Nanobody variants against a class IV aminotransferase

The target is a class IV aminotransferase from Gammaproteobacteria, possibly only one domain of it.

Target sequence: MPNNNIIDERNSNIQIYINGSFYLRDDAKISVFDSGFLLGDGIWEGIRLVKNEWLFIDEHIDRLIEGCLAVDITLDLSRDEIKEAILETQKINNMTDSAHARVMITRGDKIKPFQQPSLSTSGINFIIIMEHSSESPNLNGIKLVTVPQVRGLPMSQDPKLNSHSKLNCIIACIQANKAGGDEALMLDHMDL

Starting nanobody: QVQLVESGGGLVQAGGSLRLSCAASRSIFRRQIMGWYRQAPGKQRELVADIDSDGSTNYADSVKGRFTIARDNAKNTAYLQMNSLKPEDTAVYYCNANGKERGSLALWGQGTQVTVSS

Predicted complex (target, then binder):
């Protein structure tokens, strides 16, 4: 049965939304000065399409906006405009069933490659990548492995922020894979 | 899939006027270069006018002084005011939206017929 690693051939020709324009998959690019690329300075959401319905789309958009507010990313977009962009991207890609949308907002391009938020002077980058999903979950189950990597403390970076700064989770995934598992089970500091 | 909706075409006598409208969603409209192109039977599609998000305009030589492009950002609509129409202005007029970045795909409307009778 297909799993998350299965390539769906329909995804080779998707059109990706960037800042109001659409790009073929191979032409969709951002500047290397984008703060999301430079520093993980952005917020994202994953939303599933099932039977022509975006599951919990309003809640996902609310969380995206709340995340941006929490890190002082100024939006020149309303929630209705974000939802409209998702629906337009669905329409141009002719997606009516199993699909996934990765909706991303970064602080935008910096004039210098440094951490100060004030160096982002060109407005946000707003990106939507939609892909056809593999239809079935892995029917053989998923092997979870408890790993040494620990969840970050809330006071250092609030784990409720769905930021682009995912290196902690990536290291956990690497540890799980090296232990012969499929996914990581991370403990927090209270479980140690 | 059609993301832009043109209206305002029709039949008009030479010397007359028409105003074309192109409505888009705000998520598409607000940062894009909006443009009007036309295609007469047997001819290639040609630029008529475009307008950037900052209001900067560009016109084909054949329509300068007669046509005016405008955008209404509150209504997410671009307009082409066509005055002093000539029979050679007869064509299907297409609205388009272009991104400013290289590689962006142009979005096109379905077109609206403009016919100028002599």
């Amino acid at each position: 049965m297909p799993n998350n690693n299965i390539i769906d051939e329909r995804n080779s020709n998707i059109q990706i939304y960037i800042n109001g324009s659409f790009y073929l998959r191979d032409d969709a690019k951002i500047s290397v000065f984008d703060s999301g690329f430079l520093l993980g300075d952005g917020i994202w959401e994953g939303i599933r399409l099932v039977k022509n319905e975006w599951l919990f789309i309003d809640e996902h958009i609310d969380r995206l906006i709340e995340g941006c507010l929490a890190v002082d990313i100024t939006l020149d977009l309303s929630r209705d405009e974000i939802k409209e962009a998702i629906l337009e991207t669905q329409k141009i890609n002719n997606m009516t069933d199993s699909a996934h949308a990765r909706v991303m907002i970064t602080r935008g391009d910096k004039i210098k490659p440094f951490q100060q938020p004030s160096l982002s002077t060109s407005g946000i980058n707003f990106i939507i990548i939609m892909e056809h999903s593999s239809e079935s979950p892995n029917l053989n189950g998923i092997k979870l492995v408890t790993v040494p990597q620990v969840r970050g403390l809330p006071m250092s970076q609030d784990p409720k922020l769905n930021s682009h700064s995912k290196l902690n989770c990536i290291i956990a995934c690497i540890q799980a894979n090296k232990a012969g598992g499929d996914e990581a089970l991370m403990l927090d500091h209270m479980d140690l | 899939q059609v993301q832009l909706v043109e209206s305002g075409g029709g039949l008009v006598q030479a010397g007359g006027s028409l105003r074309l409208s192109c409505a888009a969603s705000r998520s598409i409209f607000r940062r894009q270069i909006m443009g009007w192109y036309r295609q007469a039977p047997g001819k290639q599609r040609e630029l008529v006018a475009d307008i950037d998000s900052d209001g900067s305009t560009n016109y084909a030589d054949s329509v300068k002084g007669r046509f005016t492009i405008a955008r209404d950002n509150a209504k997410n609509t671009a307009y082409l005011q066509m005055n002093s129409l000539k029979p050679e202005d007869t064509a299907v007029y297409y609205c388009n939206a272009n991104g400013k970045e290289r590689g962006s795909l142009a979005l096109w409307g379905q077109g609206t017929q403009v016919t100028v009778s002599s």

The site spans the target's strands and turn from Gln15 to Leu24, loops bearing Asp76, Leu77 and Ser122, and a helix presenting Glu81, Glu84 and Glu88. The nanobody meets it mainly through CDR1 and CDR3. Numbering is sequential along each chain, without an antibody scheme. Structures and outcomes alike are computed, and no binding was measured. Each variant is compared with the parent, the best design up to that point.

1. With phenylalanine in place of Arg31 in CDR1, the variant comes out behind in the prediction. The arginine hydrogen-bonds to target Asn19 and forms a salt bridge with target Asp76. A phenyl ring can do neither, a likely reason, though the variant cannot be placed reliably.

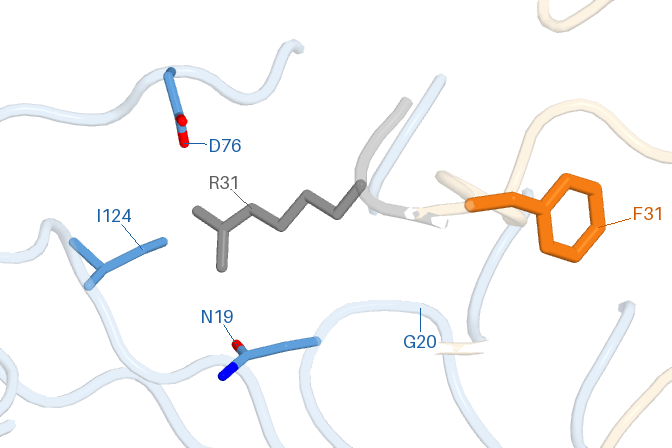
Phenylalanine in place of Arg31, overlaid on the parent's pose near target Asn19 and Asp76, with the old side chain gray, the new orange and target residues blue. The close-ups each come from a single predicted structure, whose polar contacts are dashed; the text follows the consensus of the predictions, so the two can differ.

2. Asparagine in place of Arg30 in CDR1, with tyrosine in place of framework-adjacent Leu107 in CDR3, falls behind. In the parent, Arg30 pairs with target Asp76 and Leu107 rests against target Phe22. Lost charge or added bulk could be responsible, but the new pose is too uncertain to tell.

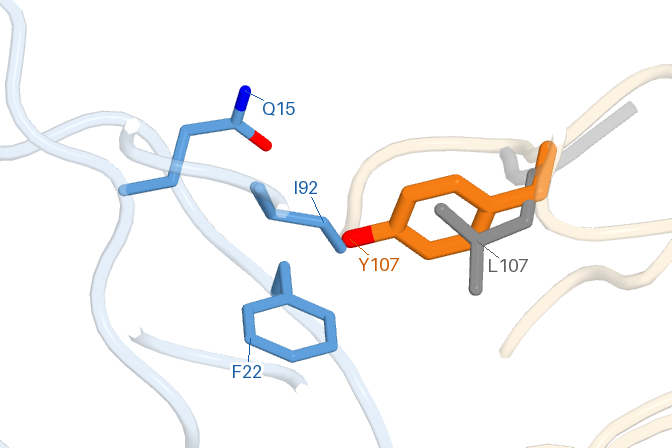
Tyrosine in place of Leu107, near target Gln15 and Phe22.

3. Glutamine in place of Glu101 and isoleucine in place of Leu105, both in CDR3, put the variant far ahead in the prediction. Gln101 stays against target Tyr23 and adds a backbone hydrogen bond to it. Ile105 keeps leucine's contacts with target Gln15, Phe22, Tyr23 and Leu24, including main-chain pairing with Phe22. The nanobody's Gly99 gains a backbone bond to target Ser21, while CDR1 loses bonds to the helix. CDR3 may sit better along the strand, though neither change is isolated. Both carry forward.

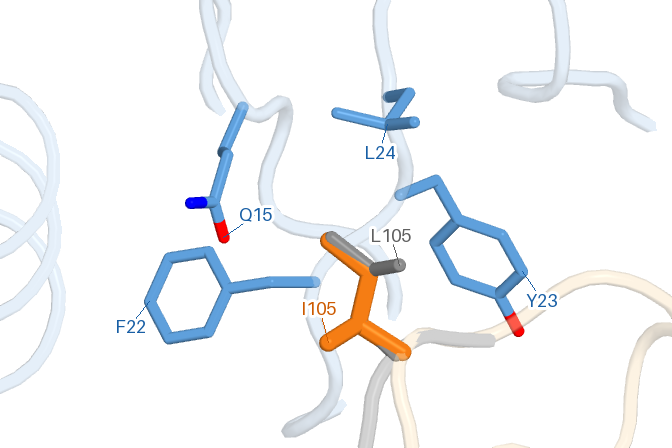
Isoleucine in place of Leu105, among target Gln15, Phe22, Tyr23 and Leu24.

4. Aspartate in place of Gly103 and asparagine in place of Ser104 leave the variant far behind. In the parent's CDR3, the glycine grazes target Tyr23 and Asp27, and the serine lies against Tyr23. No dependable pose emerges, but a carboxylate near Asp27 could be repelled.

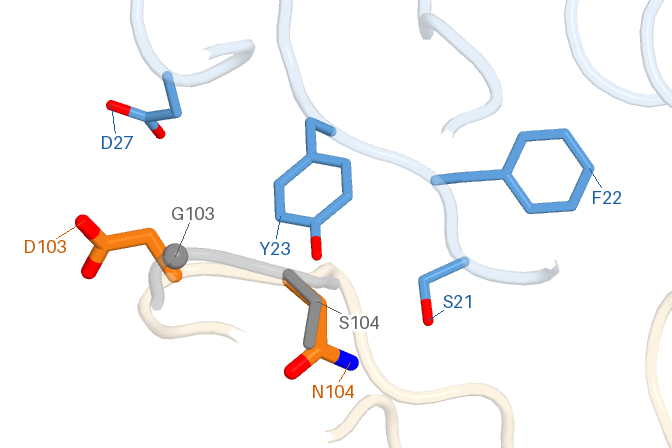
Aspartate in place of Gly103 and asparagine in place of Ser104, near target Tyr23 and Asp27.

5. Next comes tyrosine in place of Ser27 in CDR1, with valine in place of Gly103, and the prediction puts it well behind. The small serine sits against target Glu81 and hydrogen-bonds to target Glu84. Either larger side chain might crowd its surroundings, although the variant's placement is unresolved.

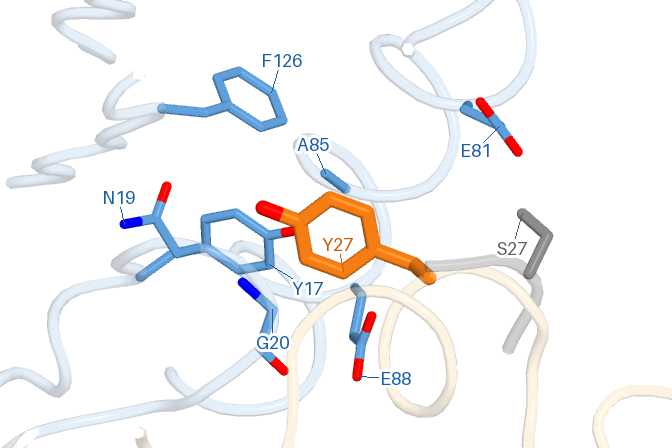
Tyrosine in place of Ser27, overlaid on the parent's pose near target Tyr17, Glu81 and Ala85.

6. Glutamate in place of both Arg26 and Gln101, with alanine in place of Gly103, also comes out far behind. Arg26 in CDR1 forms a salt bridge with target Glu88, so reversing its charge plausibly brings repulsion. The glutamine against target Tyr23 goes too. Without a trustworthy pose, the effects remain entangled.

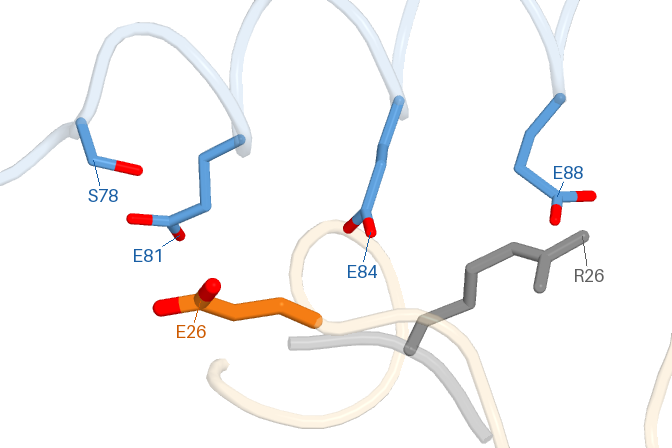
Glutamate in place of Arg26, near target Glu81, Glu84 and Glu88.

7. Glycine in place of Ile28 in CDR1 comes out ahead. The parent's isoleucine only brushes target Tyr17, Gly20, Leu77, Glu81 and Phe126, and the glycine keeps a faint touch on Gly20. Elsewhere, the nanobody's Val2 leaves target Glu88 and its Arg31 loses a bond to target Ile124. These contacts do not explain the gain, though glycine may let the loop relax. The change is kept.

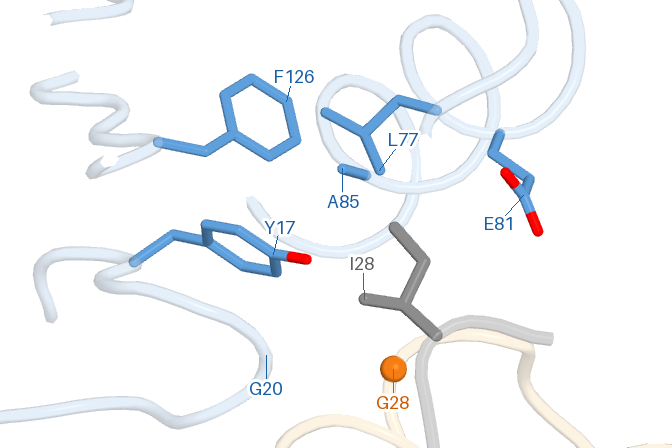
Glycine in place of Ile28, near target Tyr17, Gly20 and Leu77.

8. Tyrosine in place of Gln101, phenylalanine in place of Ser104 and methionine in place of Ile105 drop the variant far behind. All three parent residues touch target Tyr23, with Gln101 hydrogen-bonding to it. The new rings may overfill this stretch, but there is no firm pose to check.

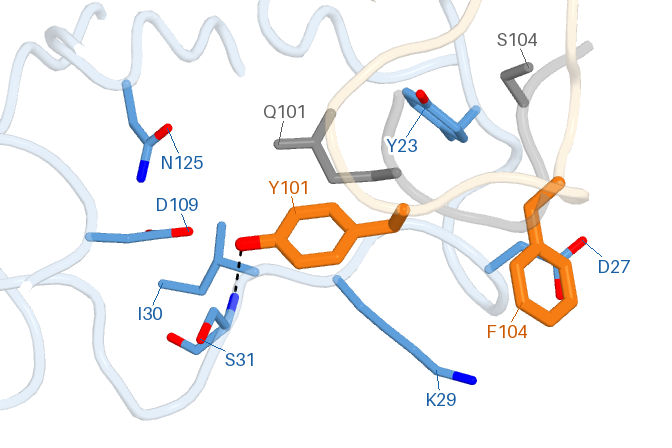
Tyrosine in place of Gln101 and phenylalanine in place of Ser104, near target Tyr23 and Asp27.

9. Phenylalanine in place of Ser53 in CDR2, with histidine in place of Asn98 and arginine in place of Lys100 in CDR3, moves ahead in the prediction. Before and after, position 53 has no lasting target contact, while 98 skims target Ser21 and 100 skims target Tyr23. The nanobody's Arg30 gains a salt bridge with target Asp76, so the benefit may be indirect. This becomes the parent.

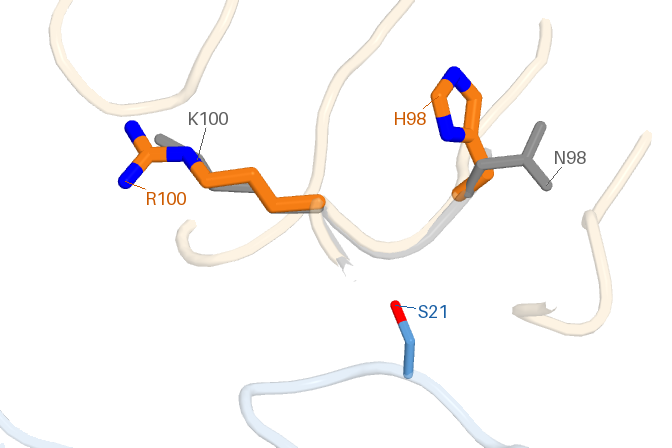
Histidine in place of Asn98 and arginine in place of Lys100, near target Ser21.

10. With tyrosine in place of Arg31, the variant lands behind. The ring still lies against target Asn19 and Leu77, but the salt bridge to target Asp76 is gone. Together with the phenylalanine result, this suggests that the position needs charge as well as bulk.

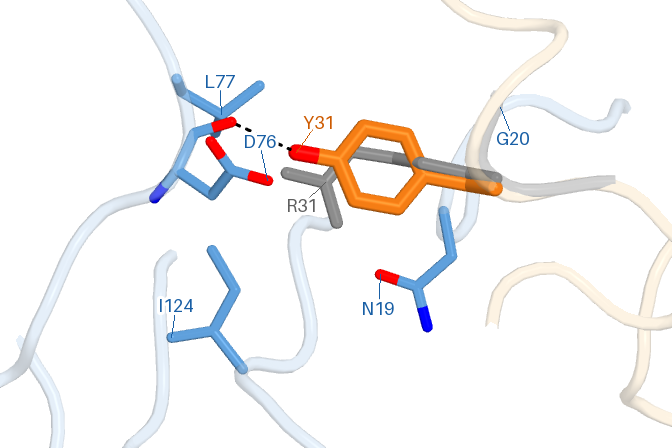
Tyrosine in place of Arg31, near target Asn19, Asp76 and Leu77.

11. Aspartate in place of Gly28, lysine in place of Arg30 and glycine in place of Ser104 come out far behind. Asp28 gains a hydrogen bond to target Tyr17 but brings negative charge toward an acidic surface. Lys30 holds target Glu81 and the backbone of target Asp76, losing the salt bridge to the latter. Gly104 and the nanobody's Ile105 both loosen from target Tyr23, and the nanobody's Arg26 loses its salt bridge with target Glu88. No single change can be blamed.

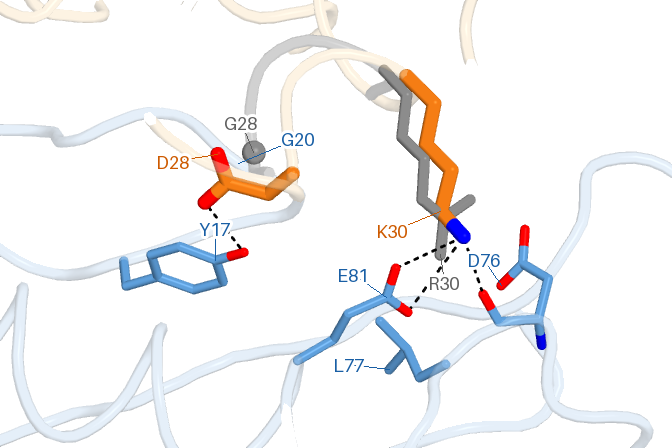
Aspartate in place of Gly28 and lysine in place of Arg30, near target Tyr17, Asp76 and Glu81.

12. The prediction puts tyrosine in place of Gly99, with alanine in place of Gly103, far behind. Gly99 hydrogen-bonds through its backbone to target Ser21, a close approach that a ring could obstruct. Losing either glycine might also strain CDR3, though the pose is unsettled.

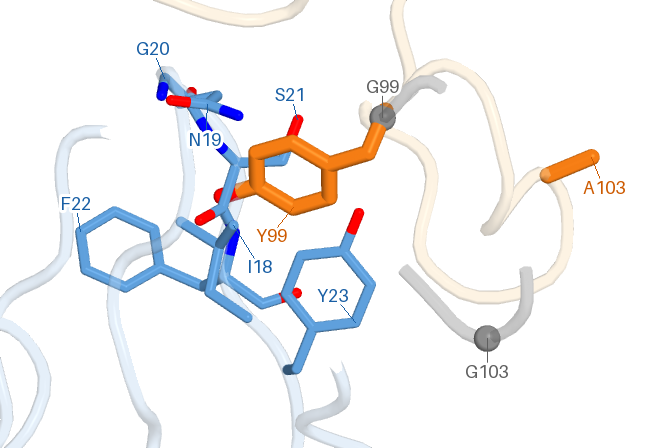
Tyrosine in place of Gly99 and alanine in place of Gly103, overlaid on the parent's pose near target Ser21 and Tyr23.

13. Asparagine in place of Gly28 and glutamate in place of Gly103 finish well behind. Asn28 adds a hydrogen bond to target Tyr17, while the nanobody's Arg31 trades target Leu77 for the backbone of target Ile124. Glu103 presses against target Asp27, like charge against like. Repulsion may contribute, but variants with neutral residues at 103 also trail, so glycine's size or flexibility may matter more.

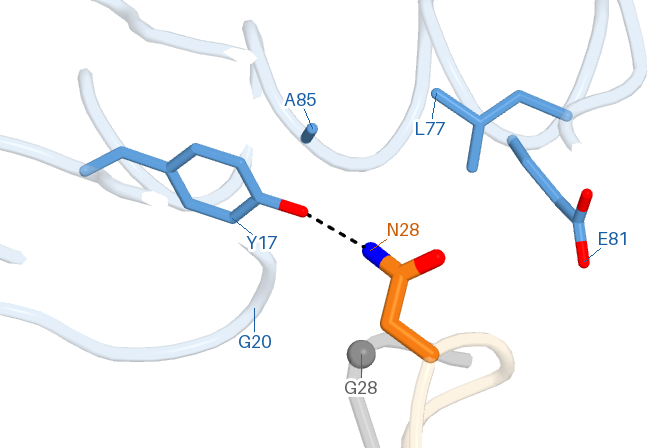
Asparagine in place of Gly28, near target Tyr17 and Gly20.

14. Lysine in place of Arg30, alanine in place of His98, proline in place of Arg102 and aspartate in place of Ala106 bring the variant out ahead. Lys30 again keeps target Glu81 and the Asp76 backbone, giving up the Asp76 salt bridge. Positions 98 and 102 remain marginal contacts, and 106 makes no persistent one. The nanobody's Arg100, however, now hydrogen-bonds to target Asn19 and the backbone of target Ser122, perhaps because CDR3 is reshaped. All four changes carry forward, none with individual credit.

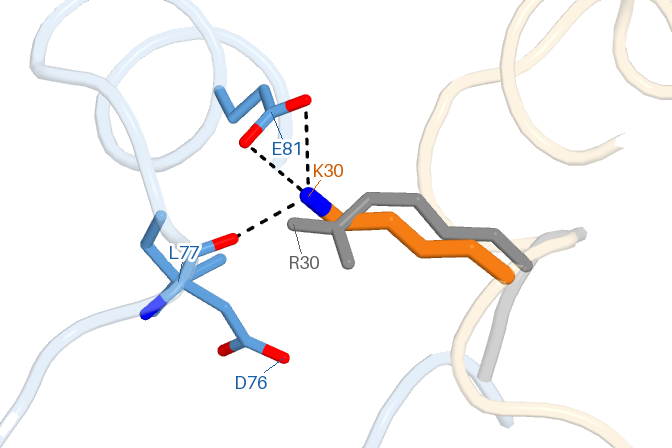
Lysine in place of Arg30, near target Asp76, Leu77 and Glu81.

15. Arginine in place of Lys30, phenylalanine in place of Arg31, serine in place of Gln32 and glutamine in place of Arg100 come out far behind. Arg30 recovers its salt bridge to target Asp76, but Phe31 lets go of Asp76 and target Leu77. Ser32 lacks glutamine's hydrogen bonds to target Gly20 and Ser21, and Gln100 lacks arginine's to target Asn19 and Ser122. Together these polar losses probably outweigh the recovery.

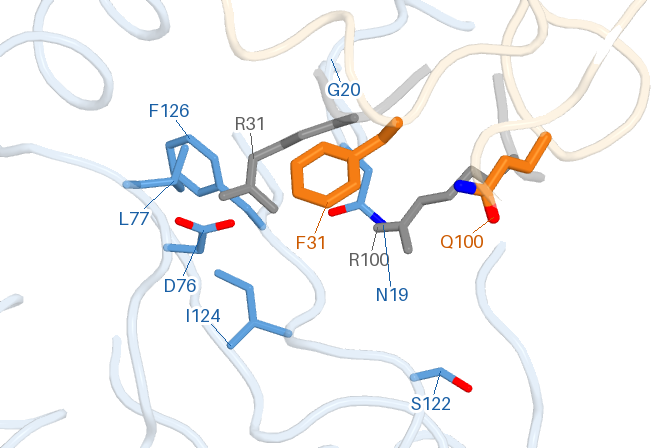
Phenylalanine in place of Arg31 and glutamine in place of Arg100, near target Asn19, Asp76 and Ser122.

The best design is variant 14, which accumulates the changes of variants 3, 7, 9 and 14. It comes out far ahead of the start, with a confidently predicted interface in which its Phe53 also rests against target Ser122.

Final nanobody: QVQLVESGGGLVQAGGSLRLSCAASRSGFKRQIMGWYRQAPGKQRELVADIDFDGSTNYADSVKGRFTIARDNAKNTAYLQMNSLKPEDTAVYYCNAAGRQPGSIDLWGQGTQVTVSS

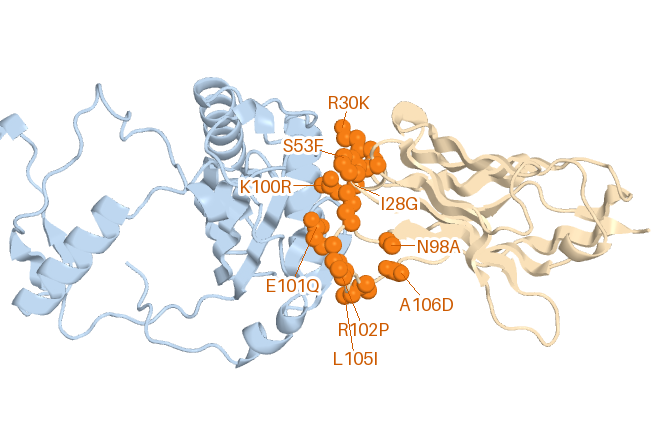
The final complex, with the target pale blue, the nanobody pale orange and side chains that differ from the start as orange spheres.

The predictions favor a basic CDR1 facing the target's acids: Arg26 to Glu88, lysine or arginine at 30 to Glu81, and Arg31 to Asp76. Of these, only Arg31 is tested alone, and aromatic replacements fall behind. Small residues suit the positions between, with Ser27 bonding to target Glu84 and glycine at 28. Long polar side chains serve the target's turn, where the nanobody's Gln32 reaches Gly20 and Ser21 and its Arg100 reaches Asn19.

Along the target's Ser21 to Leu24 strand, the predictions favor backbone hydrogen bonds from Gly99, a neutral Gln101 and an aliphatic Ile105, with a small Ser104 against target Tyr23. They argue against rings at 99, 101 and 104, acids near the target's helix or Asp27, and replacing Gly103, although these warnings all rest on variants with several changes.